Antibody Recognition of a Loop Surface on a C2 Domain-Containing Protein

A site built mostly from loops, with nonpolar side chains scattered among charged and polar ones, asks a binder to exclude water from some groups while supplying partners for others. Here such a site, on a C2 domain-containing protein from Liliopsida, is the target for a ranked series of antibody Fv variants. Nothing was measured at the bench: all structures and effects on binding are model predictions.

Target sequence: MNLAERAAPGQMVGLLKVRVLRGVNLAVRDLWSSDPYVILKMGKQKLKTRVIKCNTNPVWNEELTLYVEDPALPVRLEVYDKDTFSLDDRMGNAEFDIHPFVEAVKMNLEGLPNGTIIRKVVPCRRNCLAEESHVNWSDGEVVQDLVLRLRNVECGEVELQLHWISIPGSGGL

Starting Fv: VH: QITLKESGPTLVKPTQTLTLTCTFSGFSMSTVELRVSWIRQPPGKALEWLALINYADDKRNNPSLKSRLTVTKDTSKNQVVLTMTNMDPVDTATYYCARGEDGRSLDYWGQGTLVTVSS VL: DIQMTQSPSSLSTSVGDRVTITCRASQGVKKKLAWYQQKPGKAPKLLIYEASSLQSGVASRFSGSGSGTDFTFTISSLQPEDVATYFCQQLYRYNGTFGQGTKLEIK

A model of the two together, with the target as the first chain:
């Protein structure tokens, strides 16, 4: 990597809070169930949830916070089955773009009724959305709910919610 | 202190539905790693696992018996119920419920109940 | 499904003898294997879990070894009360398959 090429890539710097809500109908990788956990990756960052034992419909309700310098980078999600004595089994993966969410945050909206839909993101062949995802105004902030269909696995979905924390920048932004 | 006991009919006619109840004490189905399994053993033959259910209501049925099996639980009563449809004389066996723990296998078993399927 | 094959199907030996029973899985099960003892008219009793770990309250003359596909259960010195049928069970995947059993008798 060239040092000159490491210059700051974007004008927006902030924290993406990803609330990993739940898994739905996750794949079975143990005898009777699975011990699932989620890994989020963005650039070089890697974060993971706790393991929930013996549950294919786990409710994590766990927040993972990513530092964002380049909102063009996708967030990658992987689901694994924890195994004590061998490599953890894969339970599928997905990815999502944060562009629609960050664009809504950049609008600096105020005074909207709770539940106002700012933008809709539609499932398509190129994304992992299981259903239409809405970027909403809720309790004074922009929130996005996502349901991701896992790939490279026989079944399973993961539900997420996005929040943003701004890092104060210099004027005009 | 941990006990399990199977209850239900001991004689069933072909085509009827068998309902067996496992009543247990000394543990709860709300315990994360615990599960209750149903196993049967035809006279003089090998054990055959039938079904299980765990704290999270995750369920597994033996695929060789497909849709004949239903397993449910009532955590407040410490009960797990097996329903098996379309009984046939080949289903004559002793039916056991047993407790399992991940990585520990089936550590506590009920005494078993013999179910005879005869016309 | 993972098939479990026990050997031998029956065995007759003398008090004090070393007894060896084997169990072979049709595919690898790591160390997810248990051994049970079943006396006539009784429910099975867990002896060994995770291939080699002795269950609490079980006599030290019982042992197990192996991983993957080949497993061995051993009684170091047979006692009269060990007359029973012995079963293995894999607990790695699918429906928790049992071996067909080994009937142990004293000469």
């Amino acid at each position: 990597m060239n040092l000159a090429e490491r210059a700051a890539p974007g004008q927006m710097v902030g924290l993406l809070k990803v609330r990993v809500l739940r898994g739905v109908n996750l794949a079975v990788r143990d005898l009777w169930s699975s011990d699932p956990y989620v890994i989020l990756k963005m650039g070089k960052q890697k974060l993971k949830t706790r393991v929930i034992k013996c549950n294919t419909n786990p409710v994590w309700n766990e927040e993972l916070t990513l530092y964002v310098e380049d909102p063009a980078l996708p967030v990658r999600l992987e689901v694994y089955d924890k195994d004590t004595f061998s490599l953890d089994d894969r339970m599928g993966n997905a990815e999502f773009d944060i562009h629609p969410f960050v664009e809504a945050v950049k609008m600096n909206l105020e005074g909207l009724p709770n539940g106002t839909i700012i933008r809709k993101v539609v499932p398509c062949r190129r994304n992992c959305l299981a259903e239409e995802s809405h970027v909403n105004w809720s309790d004074g902030e922009v929130v996005q709910d996502l349901v991701l269909r896992l790939r490279n696995v026989e079944c399973g979905e993961v539900e997420l919610q996005l929040h943003w924390i701004s890092i104060p920048g210099s004027g005009g932004l | 202190q941990i006990t399990l006991k199977e209850s239900g009919p001991t004689l069933v006619k072909p085509t009827q539905t068998l309902t067996l109840t496992c009543t247990f004490s000394g543990f709860s189905m709300s315990t994360v790693e615990l599960r209750v399994s149903w196993i049967r053993q035809p006279p003089g033959k090998a054990l055959e696992w039938l079904a299980l259910i765990n704290y999270a209501d995750d369920k597994r049925n033996n695929p060789s018996l497909k849709s004949r099996l239903t397993v449910t639980k009532d955590t407040s009563k410490n009960q797990v119920v097996l329903t098996m449809t379309n009984m046939d004389p080949v289903d004559t066996a002793t039916y056991y419920c047993a407790r399992g723990e991940d990585g520990r296998s089936l550590d506590y078993w009920g005494q078993g109940t013999l179910v005879t399927v005869s016309s | 499904d993972i098939q479990m094959t026990q050997s031998p199907s029956s065995l007759s030996t003398s008090v004090g003898d070393r007894v060896t029973i084997t169990c072979r899985a049709s595919q690898g099960v790591k160390k997810k294997l248990a051994w049970y003892q079943q006396k006539p008219g009784k429910a099975p009793k867990l002896l060994i879990y995770e291939a080699s770990s002795l269950q609490s309250g079980v006599a030290s003359r019982f042992s197990g070894s192996g991983s993957g596909t080949d497993f061995t259960f051993t009684i170091s010195s047979l006692q009269p009360e060990d007359v029973a049928t012995y079963f293995c069970q894999q607990l790695y995947r699918y429906n928790g398959t049992f071996g067909q059993g080994t009937k142990l008798e004293i000469k």

Numbering is sequential along each chain. Binder residues are marked HC (heavy chain) or LC (light chain), and unmarked residues belong to the target. Each design is made from, and compared with, the best so far, called the incumbent. The first incumbent is the starting Fv, which cannot be placed reliably on the target.

1. Changing HC arginine 60 to alanine and LC arginine 93 to tyrosine is predicted to weaken binding. The positions lie in CDR-H2 and CDR-L3, respectively. Neither this design nor the incumbent has a dependable binding geometry, so contacts cannot explain the difference. Both arginines stay.

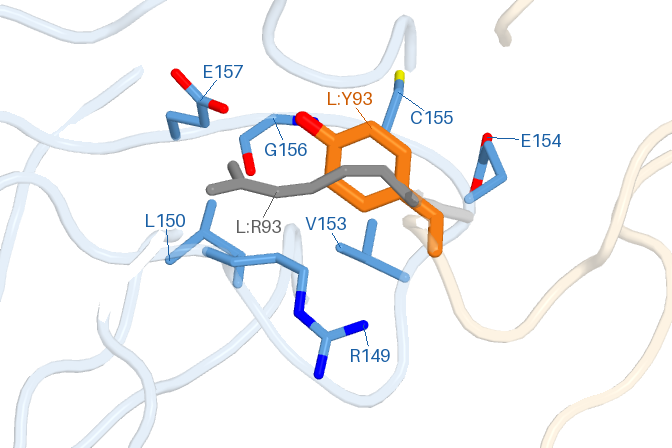
LC arginine 93 to tyrosine, with the old binder laid onto the new pose, showing the old side chain in gray, the new one in orange and target residues, including Arg149 and Glu154, in blue. These views use one predicted model apiece and draw its polar contacts as dashes; only those that persist from model to model count as bonds in the text.

2. With HC arginine 35 to methionine and LC leucine 91 to serine, predicted affinity increases. A defined complex emerges in which both new residues meet Trp32: HC Met35, in CDR-H1, lies against it, while LC Ser91, in CDR-L3, adds packing and a hydrogen bond. A flexible nonpolar chain plausibly suits the indole ring better than a buried charge, and serine may leave it more room, although neither edit is isolated. This design becomes the incumbent.

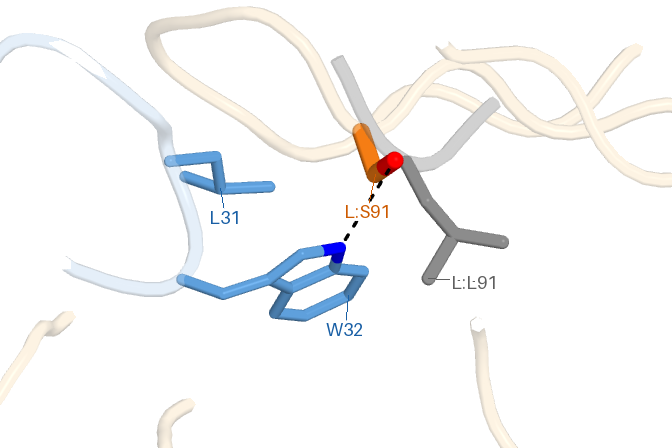
LC leucine 91 to serine, beside target Leu31 and Trp32.

3. The design combining HC arginine 60 to methionine with LC arginine 93 to alanine underperforms severely in silico. In the incumbent, HC Arg60 rests against Val28, while LC Arg93 forms a salt bridge with Asp89 and a hydrogen bond to the Arg29 backbone, despite that residue's like charge. The variant has no reliable placement, and either loss could be responsible. Both edits are discarded.

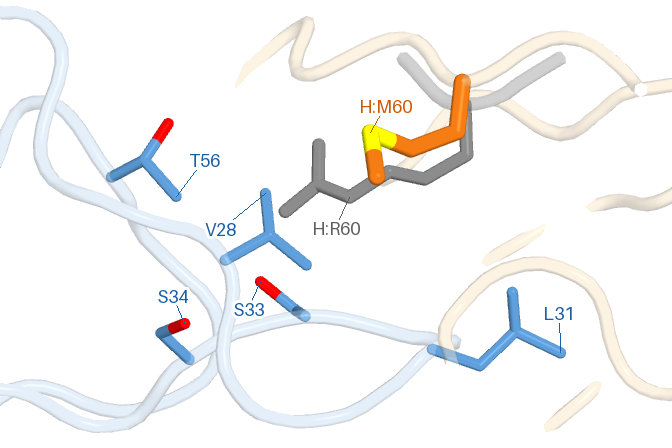
HC arginine 60 to methionine, with the variant laid onto the earlier design's pose near target Val28, Leu31 and Thr56.

4. On its own, HC arginine 60 to tryptophan is predicted to impair binding greatly. The arginine's contact with Val28 gives way to an uncertain complex. A rigid indole probably cannot occupy the space taken by a slender, flexible side chain, and the incumbent stands.

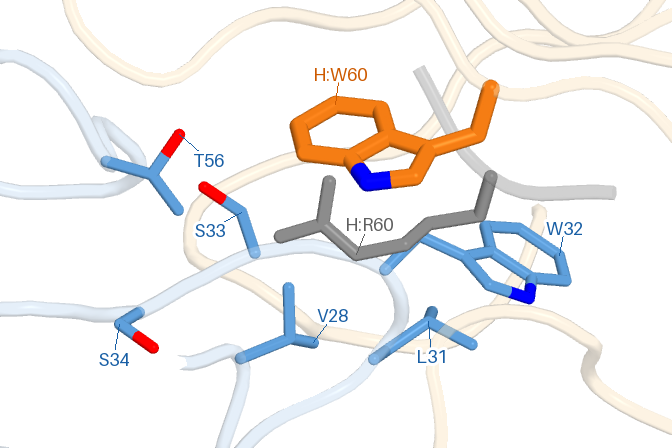
HC arginine 60 to tryptophan, with target Val28, Leu31, Trp32 and Thr56.

5. Editing LC tyrosine 94 to glycine leaves predicted affinity essentially unchanged. Either residue at this CDR-L3 position only grazes Leu31, which suggests that the aromatic ring contributes little in this background. The tyrosine is retained.

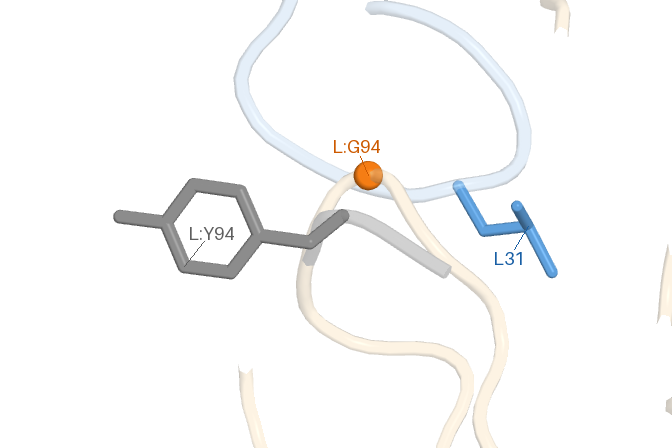
LC tyrosine 94 to glycine, near target Leu31.

6. The edit of HC methionine 35 to glycine is predicted to diminish binding. Close packing with Trp32 dwindles to a marginal contact, and the effect reaches the other chain: LC Gln89 and LC Ser91 both lose their packing with Trp32, and the serine also loses its hydrogen bond. Methionine appears to hold the indole in a pocket shared by both chains, and it is kept.

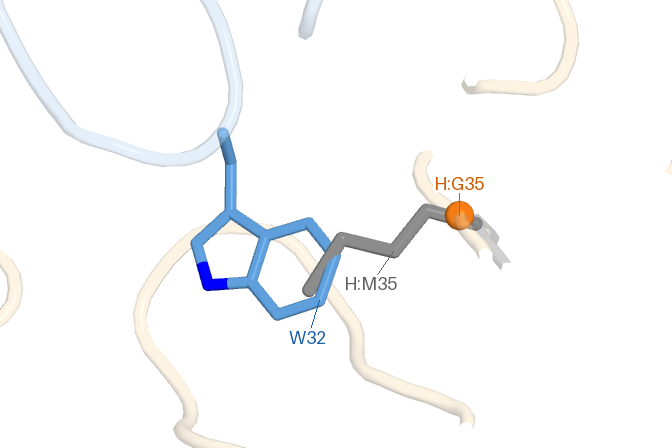
HC methionine 35 to glycine, beside target Trp32.

7. Predicted affinity decreases sharply on changing HC aspartate 58 to leucine. This CDR-H2 aspartate lies against Asn55 and Thr56 and hydrogen-bonds to both the backbone and the side chain of Thr56. Leucine is similarly branched, but its side chain cannot form such bonds, a likely reason why the variant has no trustworthy pose. The aspartate remains.

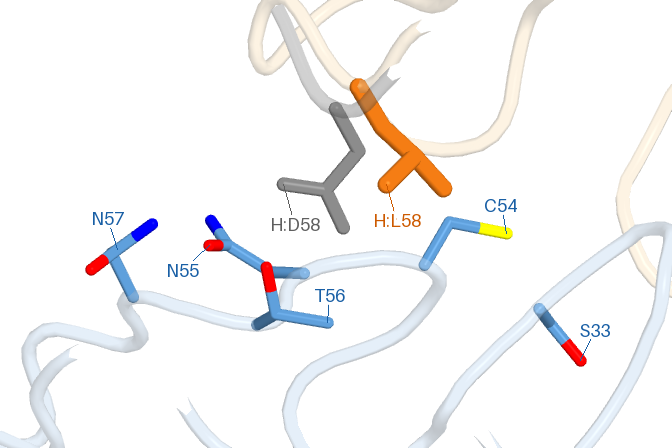
HC aspartate 58 to leucine, with target Asn55, Thr56 and Asn57.

8. The design carrying HC glutamate 101 to leucine outperforms the incumbent in silico. Neither residue at this CDR-H3 position makes persistent contact with the target. Its neighbour HC Asp102, however, is no longer close to the like charge of Asp35, so reduced repulsion may contribute. The contacts explain the result only partly, since HC Asp102 also loses packing with Cys54, HC Trp49 loses packing with Leu31, and LC Glu50 approaches the acidic Asp30. The leucine is carried forward.

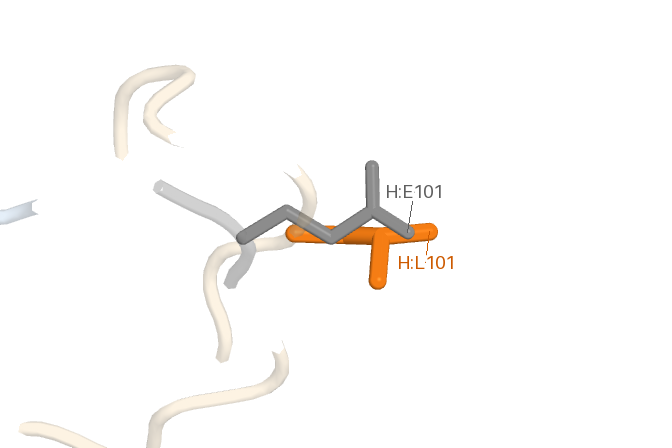
HC glutamate 101 to leucine, with no target residue near enough to be drawn.

9. Changing HC arginine 104 to phenylalanine is predicted to weaken binding substantially. The arginine, in CDR-H3, merely brushes Trp32, yet the variant cannot be positioned with confidence. So faint a contact does not account for the loss, though a rigid ring might disturb the loop. The edit is dropped.

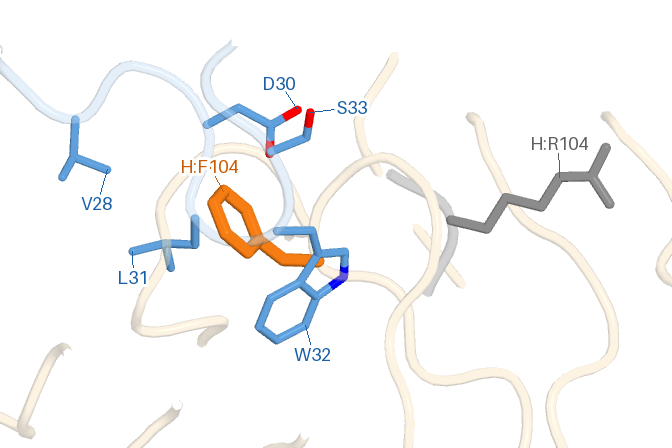
HC arginine 104 to phenylalanine, with the variant laid onto the earlier design's pose near target Asp30, Leu31 and Trp32.

10. Together, HC arginine 60 to leucine and LC glutamine 89 to histidine are predicted to diminish binding markedly. In the incumbent, HC Arg60 contacts Val28 and Leu31 and hydrogen-bonds to the Leu31 backbone; leucine preserves only the Val28 contact. In CDR-L3, the glutamine's packing with Trp32 gives way to a glancing contact between histidine and Leu31. HC Trp49 also shifts from Trp32 to Leu31. New contacts from HC Leu52 to Leu31 and HC Asp58 to Ser33 apparently cannot compensate, and neither edit is adopted.

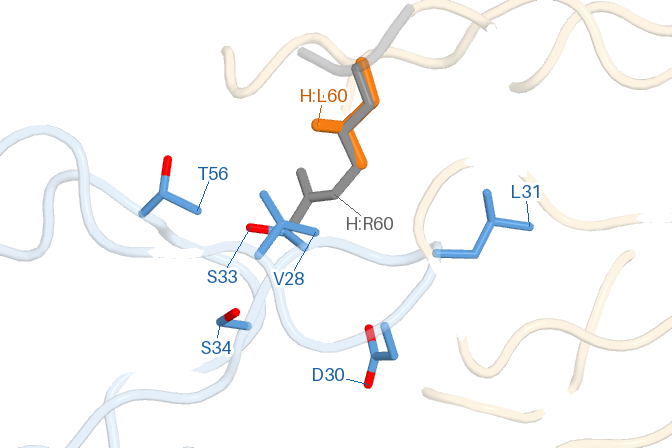
HC arginine 60 to leucine, with target Val28, Leu31 and Ser33.

11. With LC tyrosine 92 to glutamate, predicted affinity decreases. The CDR-L3 tyrosine lightly contacts Arg29, Asp30, Leu31 and Asp89, and glutamate keeps all but the last. Meanwhile LC Lys30 loses its salt bridge with Asp83 and its hydrogen bond to the Leu87 backbone. An added carboxylate may unsettle pairing with this acidic patch, outweighing extra packing around Leu31 and the separation of LC Glu50 from Asp30. The incumbent is unchanged.

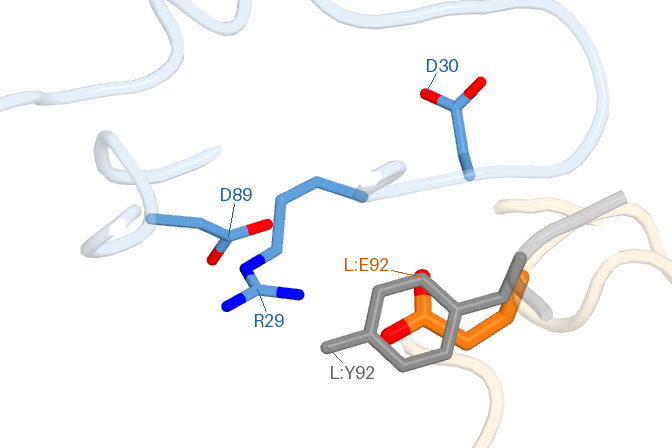
LC tyrosine 92 to glutamate, with target Arg29, Asp30 and Asp89.

12. Pairing HC glycine 103 to valine with LC glycine 96 to tryptophan gives a design that underperforms by a wide margin in silico. HC Gly103, in CDR-H3, skims Trp32 and Ser33, and LC Gly96, in CDR-L3, skims Leu31. With both enlarged, no dependable complex is obtained. Crowding or lost backbone freedom at either position could be the cause, and both edits are set aside.

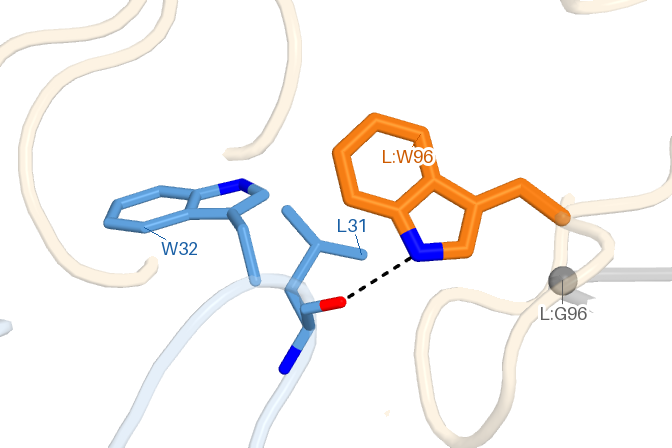
LC glycine 96 to tryptophan, beside target Leu31 and Trp32.

13. The combination of HC arginine 60 to phenylalanine and LC tyrosine 92 to tryptophan is predicted to impair binding severely. The pose becomes uncertain, where previously the arginine engaged Val28 and Leu31 and the tyrosine made only light contacts. Phenylalanine cannot donate the hydrogen bond to the Leu31 backbone, and the result echoes design 4, although the LC edit may also contribute. Neither is kept.

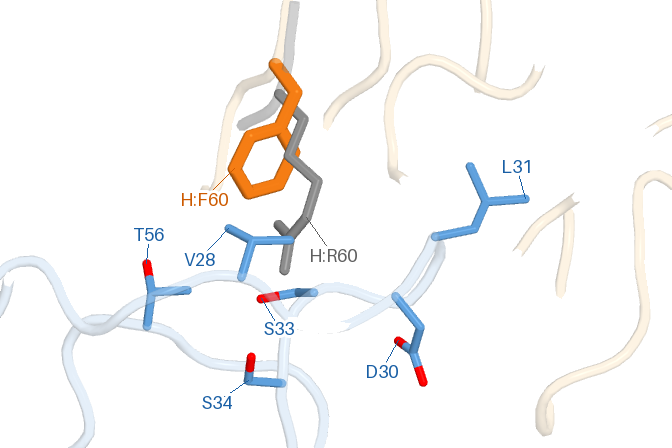
HC arginine 60 to phenylalanine, with target Val28, Asp30 and Leu31.

14. Changing HC arginine 104 to serine and LC glycine 96 to alanine is predicted to boost binding. Serine gives up the arginine's faint contact with Trp32, while alanine sits against that indole, where glycine only grazed Leu31. HC Trp49 and HC Leu52 gain packing with Leu31, and LC Lys30 with Asp89, although LC Gln89 loses its packing with Trp32. A methyl group may fill a gap too small for tryptophan, and serine may be easier to accommodate than arginine or phenylalanine, but their contributions cannot be separated. Both edits enter the incumbent.

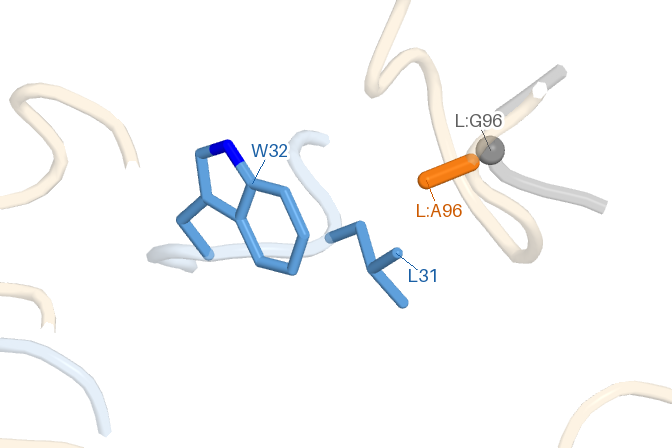
LC glycine 96 to alanine, beside target Leu31 and Trp32.

15. With HC alanine 56 to asparagine and LC arginine 93 to tryptophan, predicted affinity decreases steeply. HC Ala56, in CDR-H2, fits against Asn55, while LC Arg93 lies along Arg29 and shares a main-chain hydrogen bond with Leu31. The variant lacks a credible placement, perhaps because added bulk disrupts one or both close approaches. The incumbent is retained.

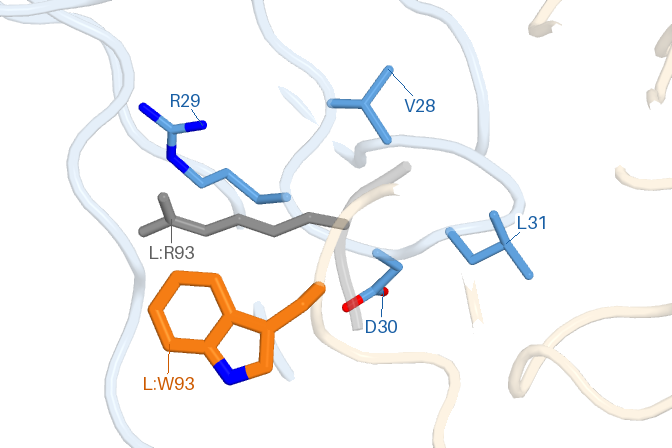
LC arginine 93 to tryptophan, with target Val28, Arg29, Asp30 and Leu31.

Design 14 is the best of the series. It carries HC Met35, HC Leu101, HC Ser104, LC Ser91 and LC Ala96 and far outperforms the starting Fv in silico, although its interface is predicted with only moderate confidence.

Final Fv: VH: QITLKESGPTLVKPTQTLTLTCTFSGFSMSTVELMVSWIRQPPGKALEWLALINYADDKRNNPSLKSRLTVTKDTSKNQVVLTMTNMDPVDTATYYCARGLDGSSLDYWGQGTLVTVSS VL: DIQMTQSPSSLSTSVGDRVTITCRASQGVKKKLAWYQQKPGKAPKLLIYEASSLQSGVASRFSGSGSGTDFTFTISSLQPEDVATYFCQQSYRYNATFGQGTKLEIK

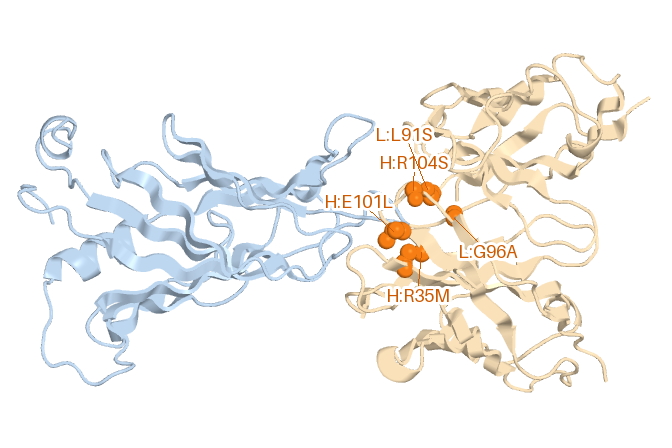
The whole final complex, with the target in pale blue, the binder in pale orange and side chains that differ from the start as orange spheres.

The predictions favor, first, a close-fitting enclosure for Leu31 and Trp32. HC Met35, HC Trp49, HC Leu52 and HC Leu106 supply nonpolar walls, the small LC Ala96 and LC Ser91 complete them, and LC Ser91 and HC Ser105 hydrogen-bond to Trp32. Second, they favor polar partners around this core: aspartate at HC 58 for Thr56, arginine at HC 60 for the Leu31 backbone, HC Asp102 for Lys53, and LC Lys30 and LC Lys32 for the acidic patch of Asp30, Asp83 and Asp89. LC Arg93 seems worth preserving, though it is never edited alone, and LC Tyr94, dispensable earlier, contacts Val28 and Glu154 in the final model. The predictions disfavor removing the side chain at HC 35, placing leucine at HC 58, introducing aromatic rings at HC 60 or HC 104, and adding negative charge at LC 92, beside the target's aspartates.